The target is a CdiI immunity protein domain-containing protein from Pelomonas sp. Root1217.

Target sequence: MKPESSYLASLGELATLKSTIGGWYHQDAYLDFETDDDIWRSIVEGRDGDEMRRLTAQIVDLLLREDHEVLGLWNTHAHSHRLDDANEAREFFGAMLKFFKGAAK

Starting nanobody, numbered sequentially along the chain: EVQLVESGGGLVQPGGSLRLSCAASGRTLDADFMGWYRQAPGKGRELVAGIFSLPRYIGYADSVKGRFTISRDNAKNTLYLQMNSLRPEDTAVYYCAFASIDLSDNTFRMYKYWGQGTLVTVSS

The predicted pose of the binder on its target:
């Protein structure tokens, strides 16, 4: 194990994505924000361009993985609510990716 | 129809080098992601190196950073992985993957393409 993986947000570990979900989808997320778009806007405002590129790349990597990995990432790291199936999780992460792509300009 | 064919795997001693190639056929012109994954015995498949186009980003797993280099030859529609200073823990089946992502309108679609894999064994 190399210390660089934790602060460089290395590929394969999805560390940036996991910390983002855990940090913004806390148990009171929908008391602080009305919609997912509001949450995603807050993520964009709280990160620089390099962090957003890493986050976007990690979402793409996740979406290439098997269904149980996609669903499991959400259900392990989000504290606001669980998702019931992998299609729901894929649609959620796809919408998130679309929002981040539109905001990067 | 897109087909991906990996080559360049084999048996090599620790400290050696290999160059993997992934030739893409068919229409893969606007791939948003091109990368190499590997799967070691008893482990899950992990991303080793990737070229992302939206936004542009090239990334490596920490375990290979500084030793592996991903590159693409657009004229040959071929993705490469140069592997230097190989270690026994690099032993795995290596897969190339391409993805095209459609974010138009209100639909999300991801078109994924995987090769069949090429074995790299690093052993004395």

All structures and binding effects here are computed predictions, not laboratory measurements.

## Mutant 1

The binder's Pro55, in CDR2, rests against target Arg53 and Thr56. Can p.Pro55Gly be made without losing binding?

Yes, predicted binding holds about steady. Glycine makes no lasting contact, but the binder shifts and gains contacts through Phe52 and Tyr60, which may offset its losses. The starting design remains the baseline.

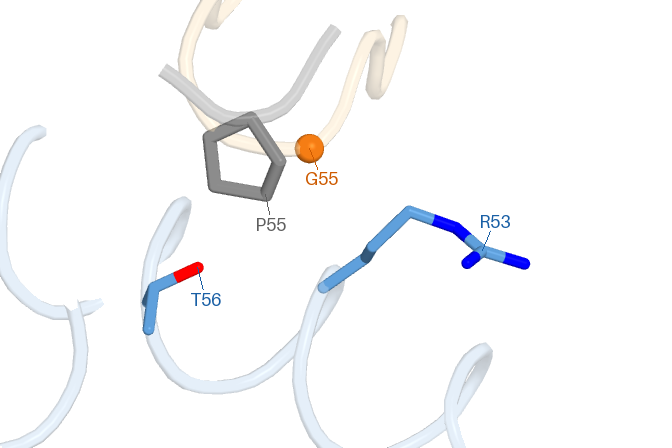
Close-up of p.Pro55Gly with target Arg53 and Thr56, showing the old side chain in gray, the new in orange and target residues in blue. Throughout, dashed lines are the polar contacts of just the one model drawn; the text counts only contacts that most of the models share.

## Mutant 2

Next door, binder Arg56 only grazes target Arg53. What happens with p.Arg56Gly?

Predicted binding increases, and this mutant becomes the baseline. Glycine also just brushes Arg53, but the binder resettles: its Leu54 reaches target Leu97, while its Tyr37 leaves target Asp61 and Leu64. Added loop flexibility, or less positive charge near Arg53, may explain the gain.

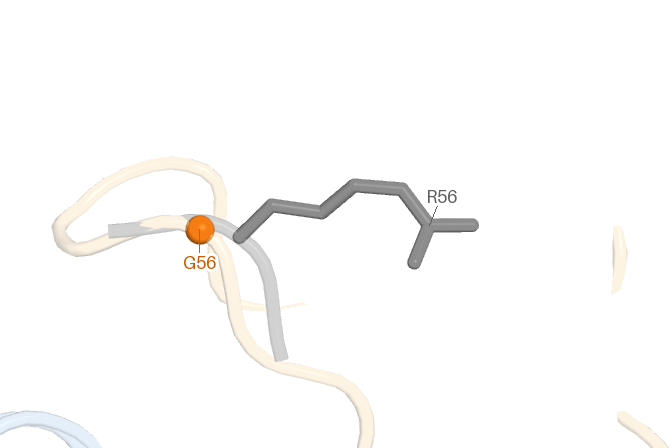
Close-up of p.Arg56Gly, with no target residue near enough to draw.

## Mutant 3

Binder Ala99, in CDR3, scarcely reaches target Leu64. Would p.Ala99Ile make the binder better?

Probably not; the prediction is worse. Isoleucine does press against Leu64, but the binder moves and its Leu54 and Pro55 lose contacts. The extra bulk may push it out of place.

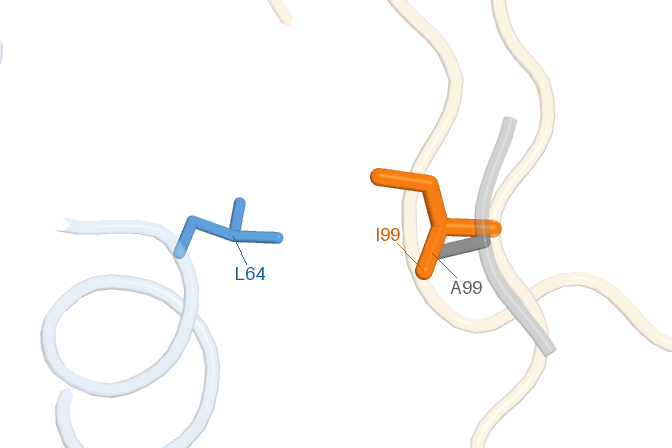
Close-up of p.Ala99Ile with target Leu64.

## Mutant 4

In CDR1, binder Phe33 lies against target Leu64. What is the verdict on p.Phe33Leu?

Unfavourable, with weaker predicted binding. Leucine keeps that contact, but binder Leu54 and Ile101 both lose target Leu97. Other contacts form, so the cause is unclear.

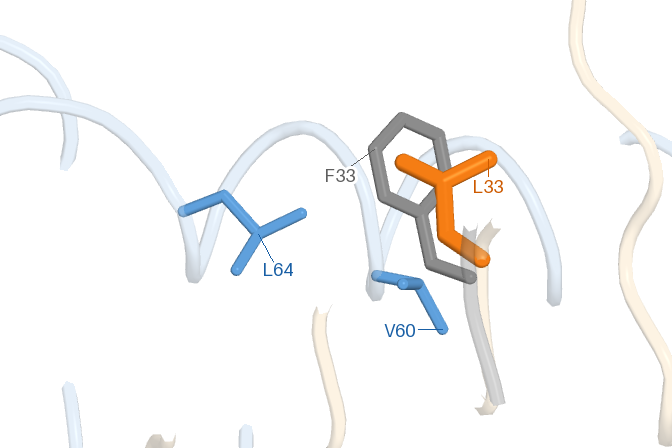
Close-up of p.Phe33Leu with target Val60 and Leu64.

## Mutant 5

Binder Tyr57, in CDR2, covers target Arg53, Arg54 and Ala57. Would the p.Tyr57Glu mutant bind less well than the baseline?

No, it is predicted to bind about as well. Glutamate touches target Tyr7 and Ala57 and forms a salt bridge with Arg53, plausibly compensating for the lost ring. The baseline stays.

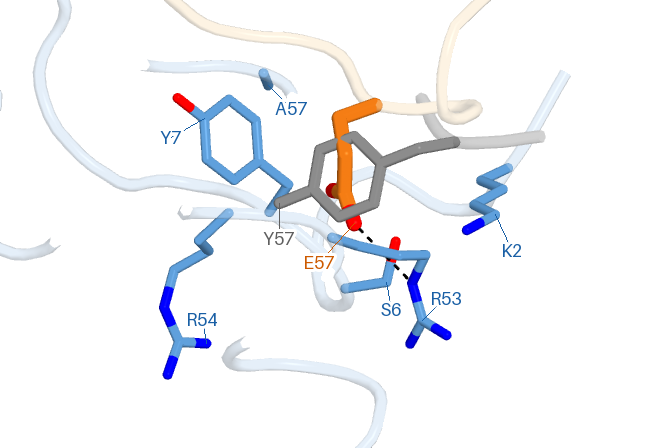
Close-up of p.Tyr57Glu with target residues including Tyr7, Arg53, Arg54 and Ala57.

## Mutant 6

Binder Phe108, in CDR3, nestles against target Leu63 and Gly94. Is p.Phe108Arg a safe substitution?

No, binding is expected to drop. Arginine loses both contacts and touches only target Ala95. A charged group probably suits this nonpolar patch less than a flat ring does.

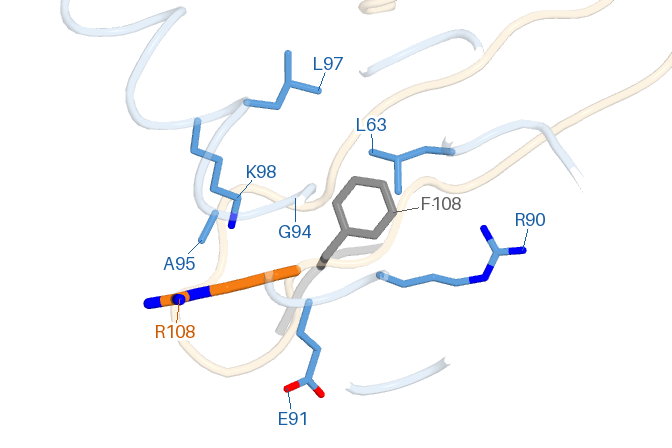
Close-up of p.Phe108Arg with target residues including Leu63, Gly94 and Ala95.

## Mutant 7

Also in CDR3, binder Asp105 makes only glancing contact with target Lys98. What does p.Asp105Trp do?

Modelled binding increases, making this the new baseline. Trp105 hydrogen-bonds to Lys98 through its backbone, and the binder shifts so that its framework Tyr37 regains target Leu64 and a hydrogen bond to Asp61. The ring makes no steady contact, so the benefit may be indirect.

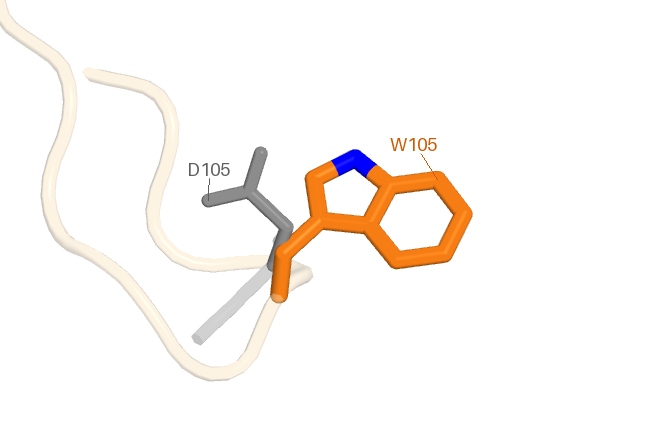
Close-up of p.Asp105Trp, with no target residue near enough to draw.

## Mutant 8

Binder Phe33 now touches both Val60 and Leu64 of the target. Would p.Phe33Tyr improve the binder?

Probably not; the prediction is far worse. Tyrosine keeps both contacts, so these do not explain the fall. Its hydroxyl may be poorly accommodated in nonpolar surroundings.

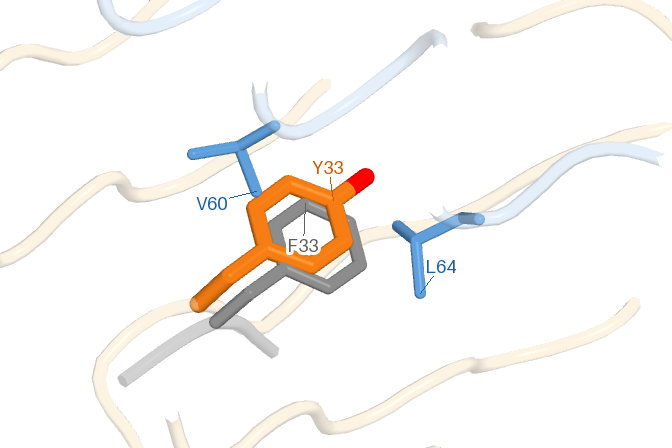
Close-up of p.Phe33Tyr with target Val60 and Leu64.

## Mutant 9

Binder Lys112, in CDR3, hydrogen-bonds to the backbone of target Leu63 and lies along Leu64, close to the like-charged Arg90. How does p.Lys112Tyr fare?

Very unfavourably, with much weaker predicted binding. Tyrosine keeps Leu64 but loses the hydrogen bond, and the binder shifts, pulling its Tyr37 off target Asp61 and Leu64. Lysine's bond seems to outweigh any repulsion from Arg90.

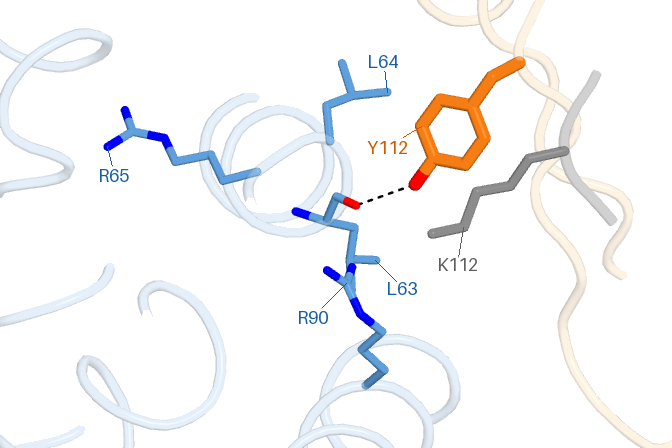
Close-up of p.Lys112Tyr with target Leu63, Leu64, Arg65 and Arg90.

## Mutant 10

Binder Phe108 still sits on target Leu63 and Gly94. Would the p.Phe108Asp mutant bind less well than the baseline?

Yes, far less well in the prediction, which finds no reliable bound arrangement. Both charges fare poorly here, suggesting that the patch needs hydrophobic cover.

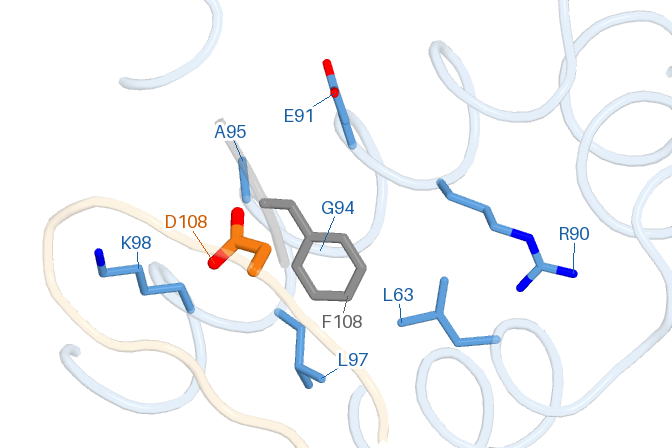
Close-up of p.Phe108Asp with target residues including Leu63, Gly94 and Leu97.

## Mutant 11

Binder Ser104, in CDR3, has no lasting contact with the target. Can p.Ser104Glu be made without cost?

No, predicted binding drops sharply. Glutamate hardly reaches target Lys98, the binder moves, and neighbouring Leu103 loses its backbone hydrogen bond to that lysine. Serine may help shape the loop.

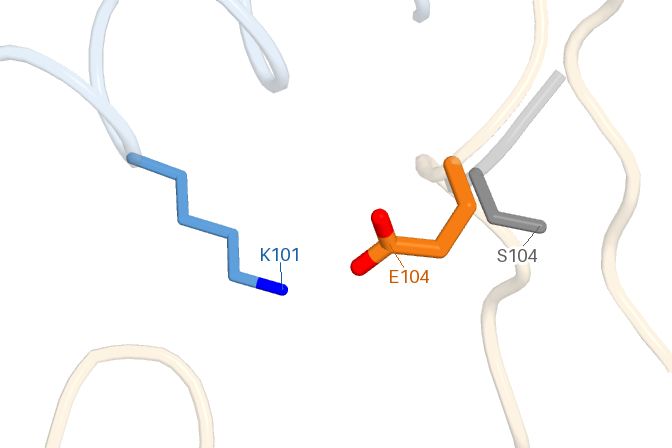
Close-up of p.Ser104Glu with target Lys101, the old binder overlaid on the new pose.

## Mutant 12

Binder Leu54, in CDR2, contacts target Leu97 and Lys101. What happens with p.Leu54Phe?

Predicted binding decreases. Phenylalanine keeps Lys101 but loses Leu97, and the binder shifts. The ring may fit this spot less well than leucine's branched chain.

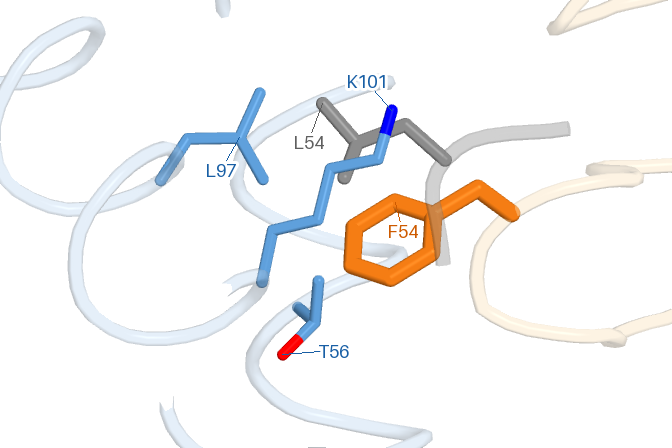
Close-up of p.Leu54Phe with target Thr56, Leu97 and Lys101.

## Mutant 13

Binder Phe52, in CDR2, lies on target Ala57 and Val60. Would p.Phe52Gly help?

Probably not; the prediction is far worse, with no dependable placement on the target. Removing the ring likely strips away a central hydrophobic anchor.

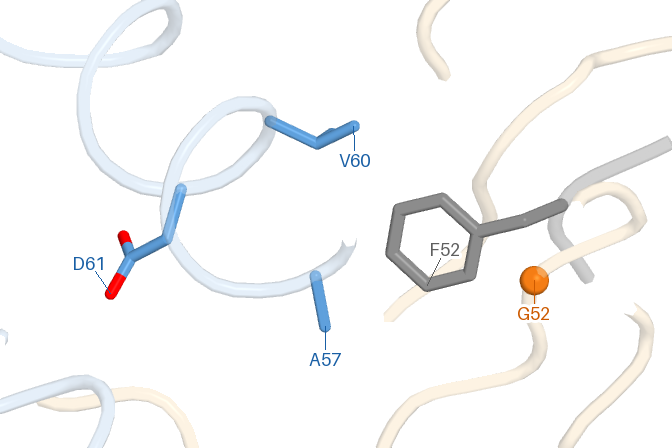
Close-up of p.Phe52Gly with target Ala57, Val60 and Asp61.

## Mutant 14

With binder Phe52 on the same two target residues, what is the verdict on p.Phe52Trp?

Strongly unfavourable, with much weaker modelled binding. Tryptophan keeps both, adds target Leu11 and hydrogen-bonds to the Ala57 backbone. Yet the binder shifts, and its Tyr57 loses target Arg53. Taken with glycine, this suggests a site sized for phenylalanine.

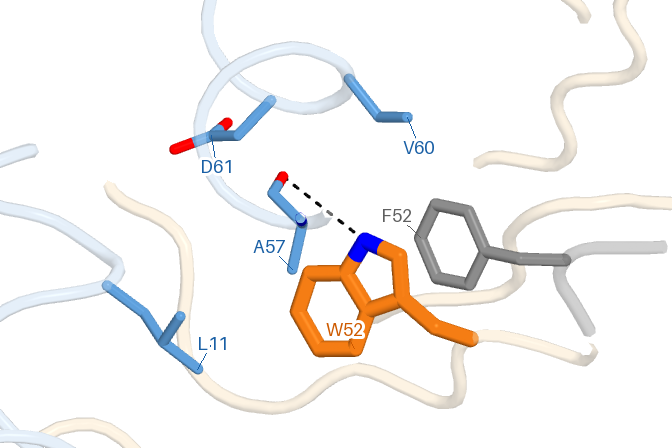
Close-up of p.Phe52Trp with target Leu11, Ala57, Val60 and Asp61.

## Mutant 15

Binder Phe33 remains against target Val60 and Leu64. Would the p.Phe33Val mutant bind less well than the baseline?

No, about as well by prediction, and the baseline stays. Valine keeps both contacts, while binder Arg45 and Trp114 reach target Arg65 and Leu64, respectively. A ring seems dispensable, though the contacts do not explain why valine is tolerated when leucine, on an earlier baseline, is not.

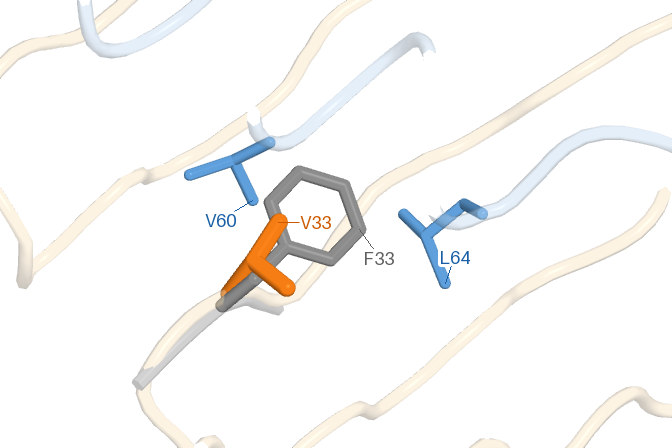
Close-up of p.Phe33Val with target Val60 and Leu64.

## Mutant 16

Binder Pro55 now touches target Arg53, Thr56 and Ala57. Can p.Pro55Val be made without losing binding?

Yes, predicted binding improves, and this becomes the baseline. Valine touches only Thr56, but binder Phe108 gains target Leu97, and framework Arg45 and Trp114 join the interface. Since glycine earlier brings no gain, valine's branched side chain may help settle the loop.

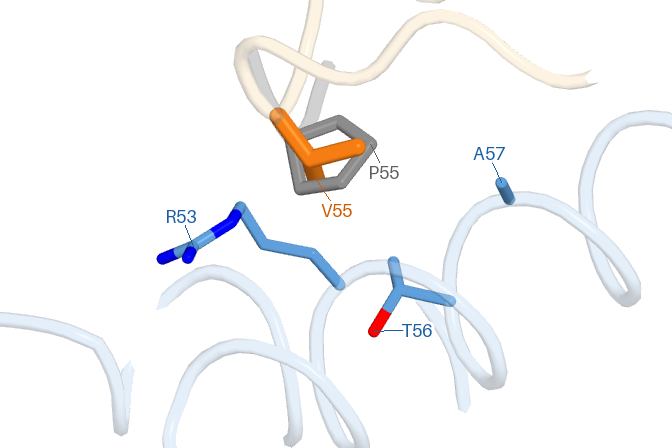
Close-up of p.Pro55Val with target Arg53, Thr56 and Ala57.

## Mutant 17

Binder Leu54 now leans on target Lys101 and hydrogen-bonds to it through its backbone. What does p.Leu54Asp do?

Predicted binding decreases. Aspartate forms a salt bridge with Lys101, but the backbone bond goes, and binder Phe108 loses target Leu97. An exposed charge pair may not make up for leucine's fit.

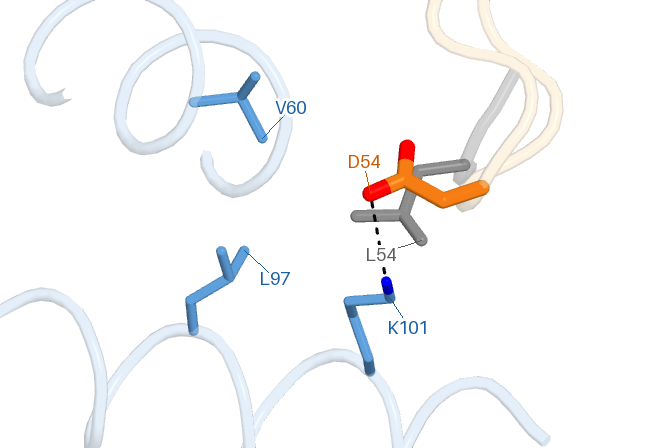
Close-up of p.Leu54Asp with target Val60, Leu97 and Lys101.

## What the target wants

The best design is mutant 16, carrying p.Pro55Val/p.Arg56Gly/p.Asp105Trp, and its predicted binding is far better than the starting nanobody's.

Final sequence: EVQLVESGGGLVQPGGSLRLSCAASGRTLDADFMGWYRQAPGKGRELVAGIFSLVGYIGYADSVKGRFTISRDNAKNTLYLQMNSLRPEDTAVYYCAFASIDLSWNTFRMYKYWGQGTLVTVSS

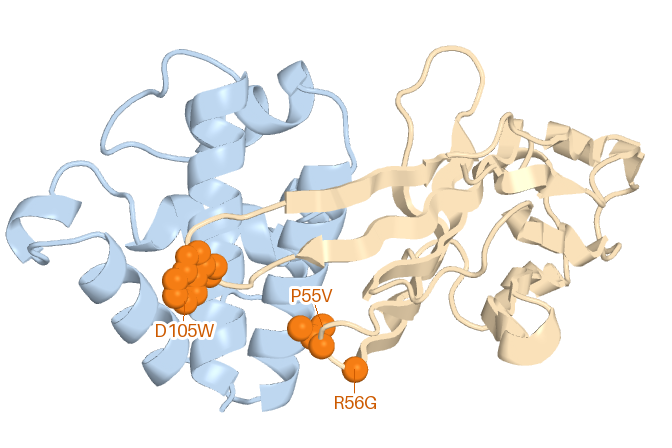
The final complex, with the target pale blue, the binder pale orange and the side chains changed from the start as orange spheres.

The predictions favour hydrophobic cover of the target's helical face around Ala57, Val60, Leu63, Leu64, Gly94 and Leu97. On the binder, that means phenylalanine at 52 and 108 and phenylalanine or valine at 33, supported by the unvaried Ile101, Leu103 and Met110. Leucine is preferred at 54, beside target Lys101. Binder Lys112 and Tyr37 supply hydrogen bonds to the target's Leu63 backbone and Asp61, respectively, and position 57 accepts tyrosine or glutamate.

The favoured substitutions, Val55, Gly56 and Trp105, touch little themselves and probably act through the binder's seating. The predictions disfavour charge at 108, glutamate at 104, aspartate at 54, leucine or tyrosine at 33, tyrosine at 112, glycine at 52, and extra bulk at 52, 54 or 99, even when it adds a contact.